Scientist: The target is a cell wall elongation regulator TseB-like domain-containing protein from Dellaglioa.

Target sequence: MVTAEKEAVTIAKKYANLDKESEFYRYNRDATYFTVAGTTKANKKIYVIVAQKGGKVKVLTQANGKSKNDILTYIWDKKSPSKILNIGLGIYNDVPAWEVSYLNKKKELSYETIQFSDGKVLKSVENI

Starting nanobody, numbered sequentially: EVQLAESGGGLVEPGGSLRLSCAASGRIDRIAFVGWGRQAPGKQRELVATIEDDGRQNYVDSVKGRFTISRDNAKNTVYLQMNSLKPEDTAVYYCNAIIALTANSYYASWGQGTQVTVSS

Predicted structure:
Amino acid sequence: MVTAEKEAVTIAKKYANLDKESEFYRYNRDATYFTVAGTTKANKKIYVIVAQKGGKVKVLTQANGKSKNDILTYIWDKKSPSKILNIGLGIYNDVPAWEVSYLNKKKELSYETIQFSDGKVLKSVENI
Amino acid sequence: EVQLAESGGGLVEPGGSLRLSCAASGRIDRIAFVGWGRQAPGKQRELVATIEDDGRQNYVDSVKGRFTISRDNAKNTVYLQMNSLKPEDTAVYYCNAIIALTANSYYASWGQGTQVTVSS
């Protein structure tokens, strides 16, 4: 049972005008965020980022930045991972960012933090 | 698990056409997107084209207007139609799929590759 997912969806519907949820992401670096992807009643595609501490909400229009598939394509093209363990959307140094945890070619735990708005790499860590 | 089988490579003259096929089997409901890459002798593999589950297509600049990626869902097959072929298109072409394991974890499945040779 994913209680954090249910709470994030409830918060997104109450405070961010979410109508129908479609995907749920967990971001877990310096802080923890839960993100709900979905649409408003007007069919606008949004992400709702919910901070674990304090419950603060940030709403993004999906069209204003990189999609999950853009990030997956980048990672496979540039990092050639053996596996992607998680992809999540959260806040890194006050900006929205995708975080990918993956096993690199040597099967070492690695992370890539990528700015939502333009795909700039904000942090890259390989080997744990 | 997902299996990918490529076909359609061969030898063609400059200006000719080929159609590559990538047939998917197994847990195809888990495929997030499919693409084609290629590797020329002595070069690194490069992305060529992708098609997402919602039909959105992407191409690298060198093939725009000449190559078309498409999908036949009834056959679980993705095609790469290559027109106006040039000697620099000579490469081994690989199909790949990005496949969900769980909600947010993924792996790549690759075909064995099919040779395309454009002889001048």

All structures and outcomes here are computed, with no experimental testing.

What does Asn104Phe do in the nanobody's CDR3?

Colleague: It is predicted to impair binding. Asn104 hydrogen-bonds to the backbones of target Phe24 and Ile87 and rests against Asn86. The mutant has no reliable pose, so excess bulk is only a possible explanation.

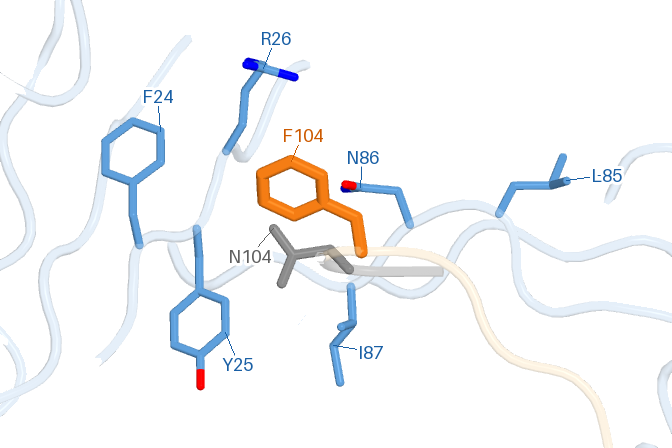
Asn104Phe near target Phe24, Asn86 and Ile87, with the old side chain gray, the new one orange and target residues blue. These views use one predicted model apiece and draw its polar contacts as dashes; a bond that most other predictions lack is treated as absent in the text.

Scientist: And Ile98Leu, also in CDR3?

Colleague: Predicted affinity rises, making this the working design. Leucine keeps isoleucine's contact with target Trp76 and adds Ile84, while nanobody Phe33 also reaches Trp76, though a few contacts elsewhere disappear. Branching farther from the backbone may suit this hydrophobic patch.

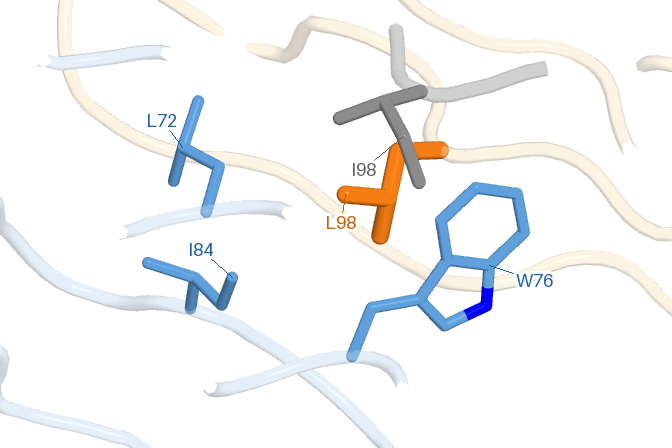
Ile98Leu beside target Leu72, Trp76 and Ile84.

Scientist: What about Val34Ile in CDR1 with Leu101Asn in CDR3?

Colleague: The pair underperforms in silico. Position 34 loses its faint touch on target Trp76. Leu101 lies against target Lys83, which asparagine only grazes. Losing cover over lysine's hydrocarbon stem could matter, but neither substitution is isolated.

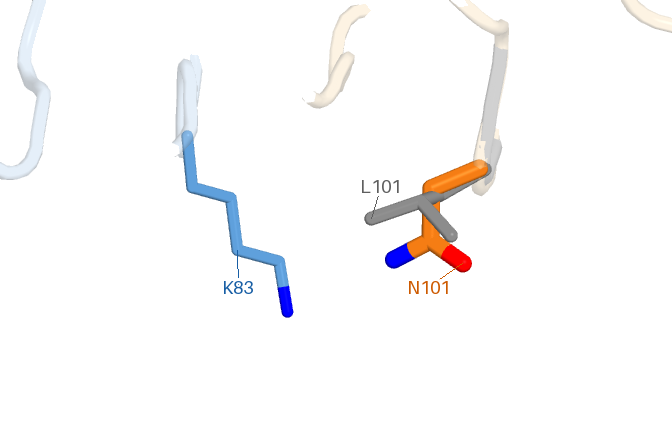
Leu101Asn beside target Lys83.

Scientist: How does Asp54Gln in CDR2 fare with Ala108Thr in CDR3?

Colleague: The predicted effect is positive, and both join the working design. Neither residue at 54 makes lasting target contact. Thr108 keeps alanine's backbone bond to target Ser82, adding packing on Pro81 and a hydrogen bond to its backbone. That hints at a useful hydroxyl, though Gln54 may contribute.

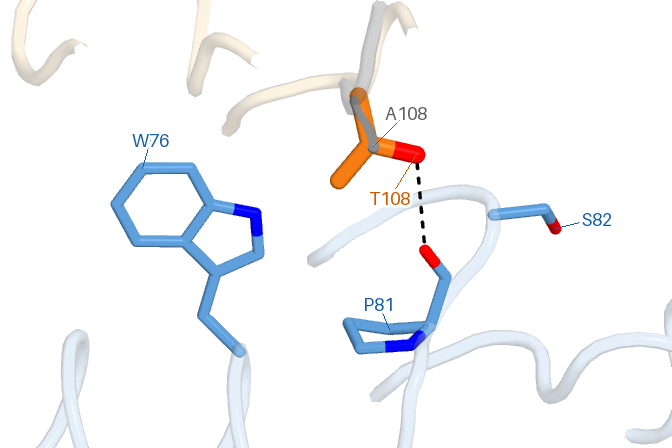
Ala108Thr near target Trp76, Pro81 and Ser82.

Scientist: Suppose we make Leu98Glu.

Colleague: Predicted affinity falls sharply, and no dependable pose emerges. Leu98 sits against target Leu72, Trp76 and Ile84, where burying a carboxylate would probably be costly.

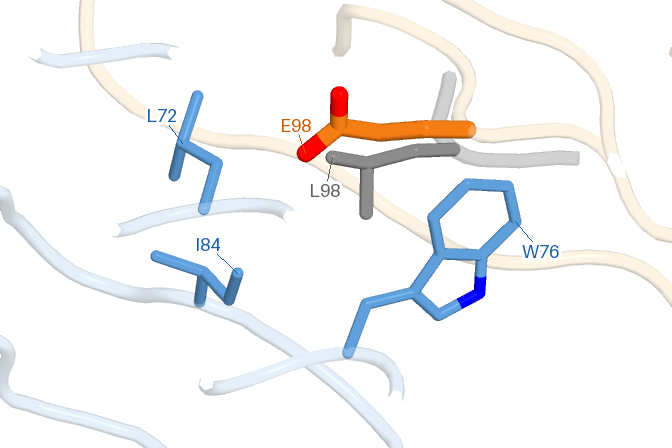
Leu98Glu overlaid on the earlier design's pose, with target Leu72, Trp76 and Ile84.

Scientist: Back at 104, what does Asn104Ile do?

Colleague: It underperforms in silico. Isoleucine still touches target Tyr25 and has a backbone bond to Ile87, but its nonpolar side chain cannot supply asparagine's hydrogen bond to the Phe24 backbone. That loss may contribute.

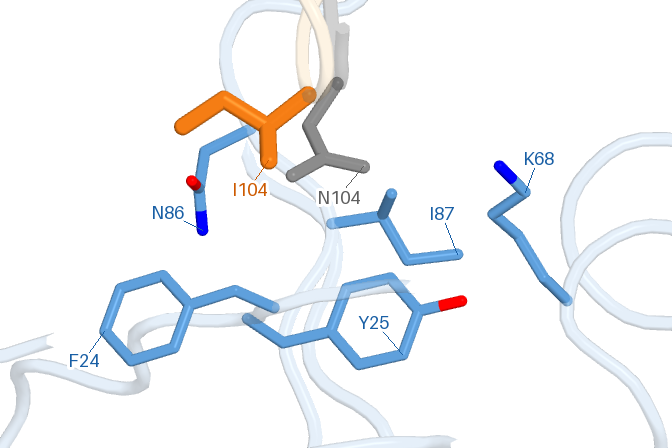
Asn104Ile near target Phe24, Tyr25 and Ile87.

Scientist: What happens with Phe33Met in CDR1, plus Asn96Arg and Ala103Pro in CDR3?

Colleague: Together they are predicted to improve binding, and all three carry forward. Flexible Met33 keeps phenylalanine's contacts with target Asn69, Leu72 and Trp76, adding Thr73. Where Asn96 simply leans on Trp76, arginine also hydrogen-bonds to its backbone and forms a salt bridge with target Asp77. Ala103 only brushes target Lys68, whereas proline's backbone accepts a hydrogen bond from it. No single substitution can take the credit.

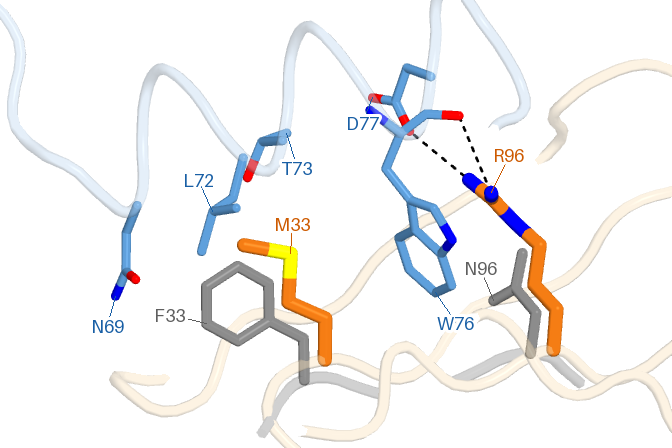
Phe33Met and Asn96Arg with target Asn69, Leu72, Thr73, Trp76 and Asp77.

Scientist: And Glu52Leu and Gln57Thr in CDR2, with Arg96Asn?

Colleague: The predicted effect is negative. Leu52 cannot make glutamate's hydrogen bond to target Thr73, and position 57 has no stable contact either way. Asn96 touches and hydrogen-bonds to Trp76 but gives up the Asp77 salt bridge, while nanobody Thr108 loses Trp76. The missing polar contacts plausibly share the cost.

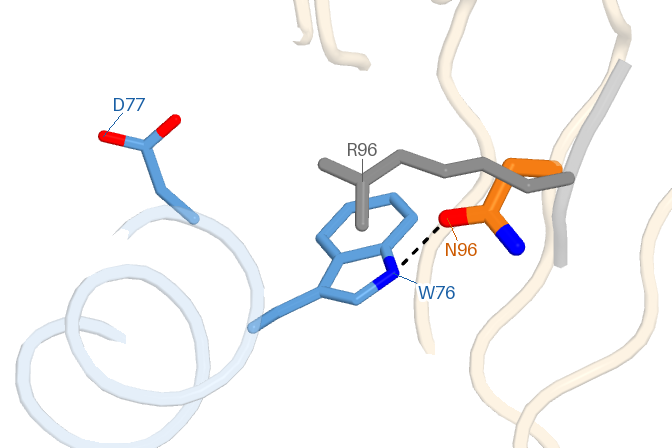
Arg96Asn beside target Trp76 and Asp77.

Scientist: What about Leu98Met with Ser105Tyr, both in CDR3?

Colleague: This mutant underperforms badly in silico. Met98 retains target Trp76 and adds Leu72, and Tyr105 lies on target Leu85 as serine does, so those contacts don't explain it. Nanobody Asn104 loses Phe24 and Tyr25 and bonds differently to Ile87, suggesting a shifted loop.

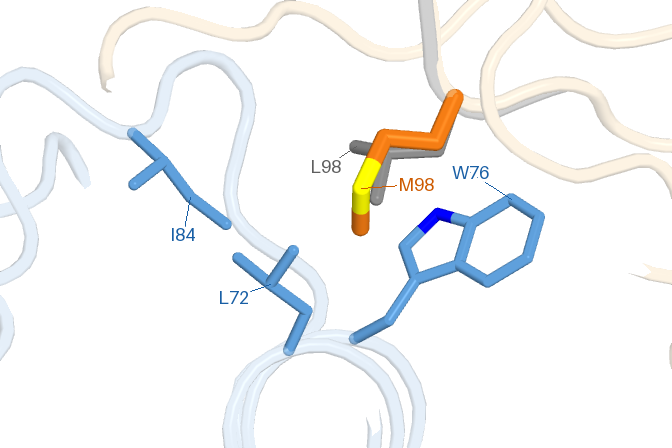
Leu98Met near target Leu72, Trp76 and Ile84.

Scientist: How about Arg96Ala with Tyr106Gln, farther along CDR3?

Colleague: They are predicted to impair binding severely. Ala96 touches target Trp76 but loses the hydrogen bond and salt bridge. Tyr106 hydrogen-bonds to target Lys68 and covers Leu72 and Ile84, whereas glutamine keeps only the backbone bond to Ile84. Both charge pairing and hydrophobic cover go, and either could matter.

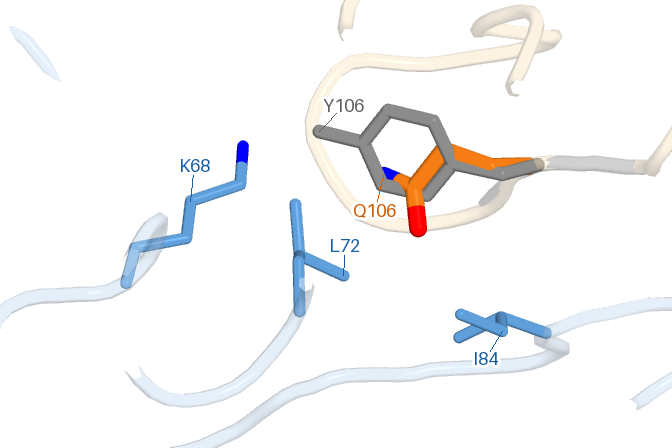
Tyr106Gln near target Lys68, Leu72 and Ile84.

Scientist: And Arg96Gly with its neighbour Ala97Glu?

Colleague: Predicted affinity drops steeply, leaving no trustworthy pose. Glycine removes the side chain that engages target Trp76 and Asp77. Ala97 barely reaches Trp76, and an acid there might disturb the nanobody's own fold.

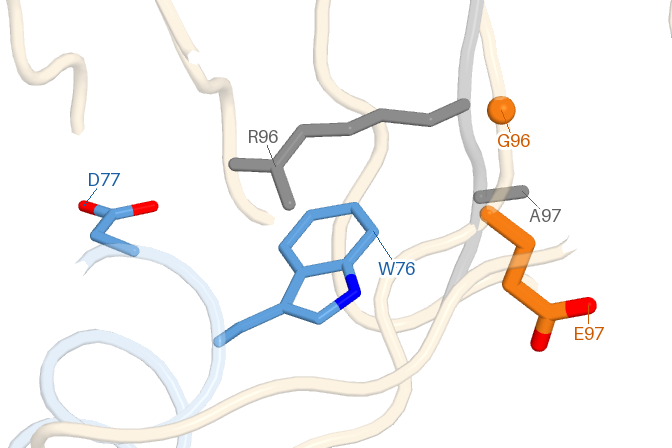
Arg96Gly and Ala97Glu overlaid on the earlier design's pose, with target Trp76 and Asp77.

Scientist: What comes of Asn104Val with Tyr106Leu?

Colleague: Predicted affinity is essentially unchanged, and the working design stays. The side-chain hydrogen bonds to target Phe24 and Lys68 disappear. However, Val104 nestles against Tyr25 and Ile87, Leu106 still covers Leu72 and Ile84, and both keep their backbone bonds. Well-fitting nonpolar contacts can apparently compensate, at least in this combination.

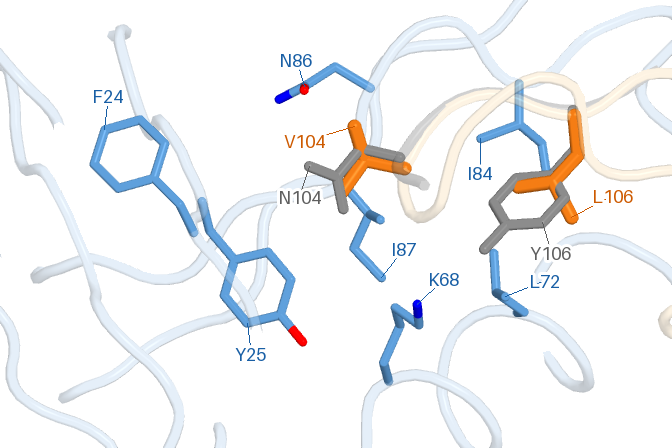
Asn104Val and Tyr106Leu with target Phe24, Tyr25, Lys68, Leu72, Ile84 and Ile87.

Scientist: Then what about Leu98Phe with Tyr106Gly?

Colleague: The predicted effect is strongly negative. Phe98 contacts target Ile84 instead of Trp76, and nanobody Thr108 also loses packing on Trp76. Gly106 retains only its backbone bond to Ile84. As with glutamine, that bond may be insufficient without a hydrophobic side chain, though Phe98 could also be responsible.

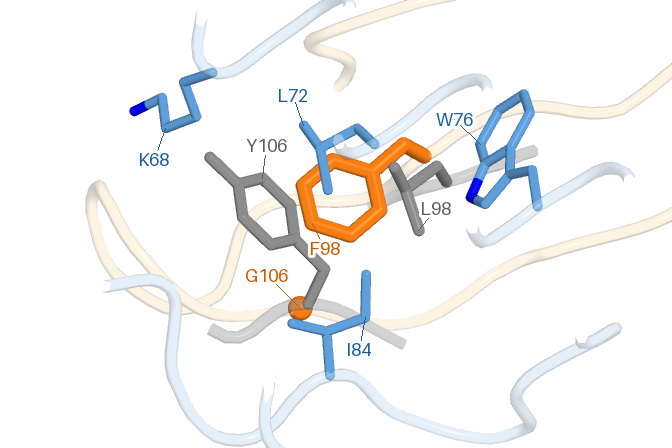
Tyr106Gly and Leu98Phe near target Lys68, Leu72, Trp76 and Ile84.

Scientist: What does Gly35Val in CDR1 do alongside Leu98Glu?

Colleague: Predicted affinity falls a long way, and the pose is uncertain. Gly35 skims target Trp76, while Leu98 rests on it. Leu98Glu alone does similar damage in an earlier design, so this says little about valine.

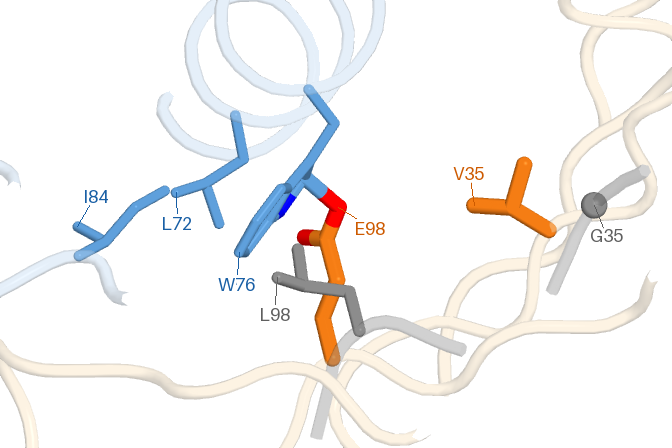
Leu98Glu and Gly35Val near target Leu72, Trp76 and Ile84.

Scientist: And Gly35Val with Arg96Met?

Colleague: That pair is predicted to impair binding greatly. Both new side chains contact target Trp76, but methionine lacks arginine's hydrogen bond and Asp77 salt bridge. Nanobody Met33 and Thr50 lose Trp76, so valine may also be crowding its neighbours.

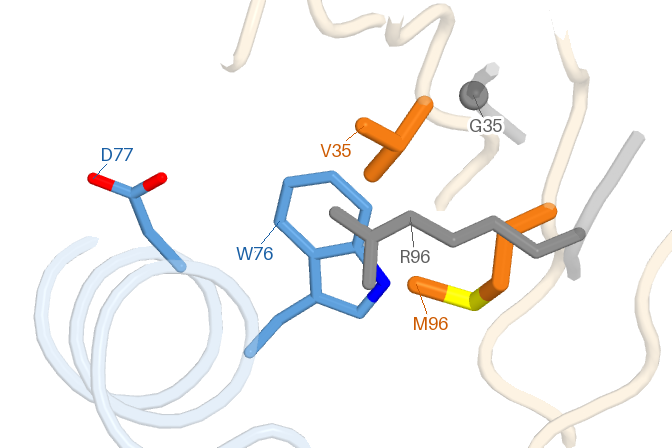
Arg96Met and Gly35Val beside target Trp76 and Asp77.

Scientist: Which design is best overall?

Colleague: The one carrying Phe33Met, Asp54Gln, Asn96Arg, Ile98Leu, Ala103Pro and Ala108Thr. It far outperforms the start in silico, with a confidently modelled interface.

Final sequence: EVQLAESGGGLVEPGGSLRLSCAASGRIDRIAMVGWGRQAPGKQRELVATIEDQGRQNYVDSVKGRFTISRDNAKNTVYLQMNSLKPEDTAVYYCRALIALTPNSYYTSWGQGTQVTVSS

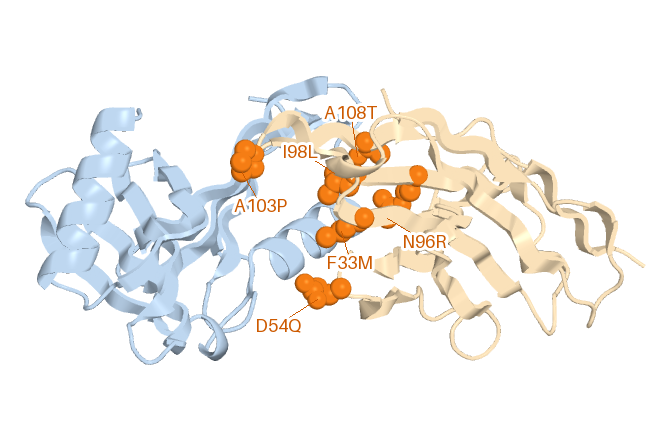
The final complex, with the target pale blue, the nanobody pale orange and side chains that differ from the start as orange spheres.

Scientist: So what does this target want from a binder?

Colleague: The predictions favor surrounding Trp76 on the target's helix, here with Met33, Thr50, Leu98 and Thr108, leucine being the preferred side chain at 98. They favor arginine at 96, paired with target Asp77, although it is never changed alone. Nanobody Glu52 and Arg56 add polar links to target Thr73 and Asp70.

Along the target's strands, they favor backbone bonds from CDR3 to Ser82, Ile84 and Ile87. Position 106 seems to need hydrophobic bulk over Leu72 and Ile84. Asparagine suits 104, with valine tolerated alongside Leu106.

They argue against an acid at 98 and against phenylalanine or isoleucine at 104. Less certainly, since these come only in combinations, they disfavor removing the charge at 96, glutamine or glycine at 106, and valine at 35.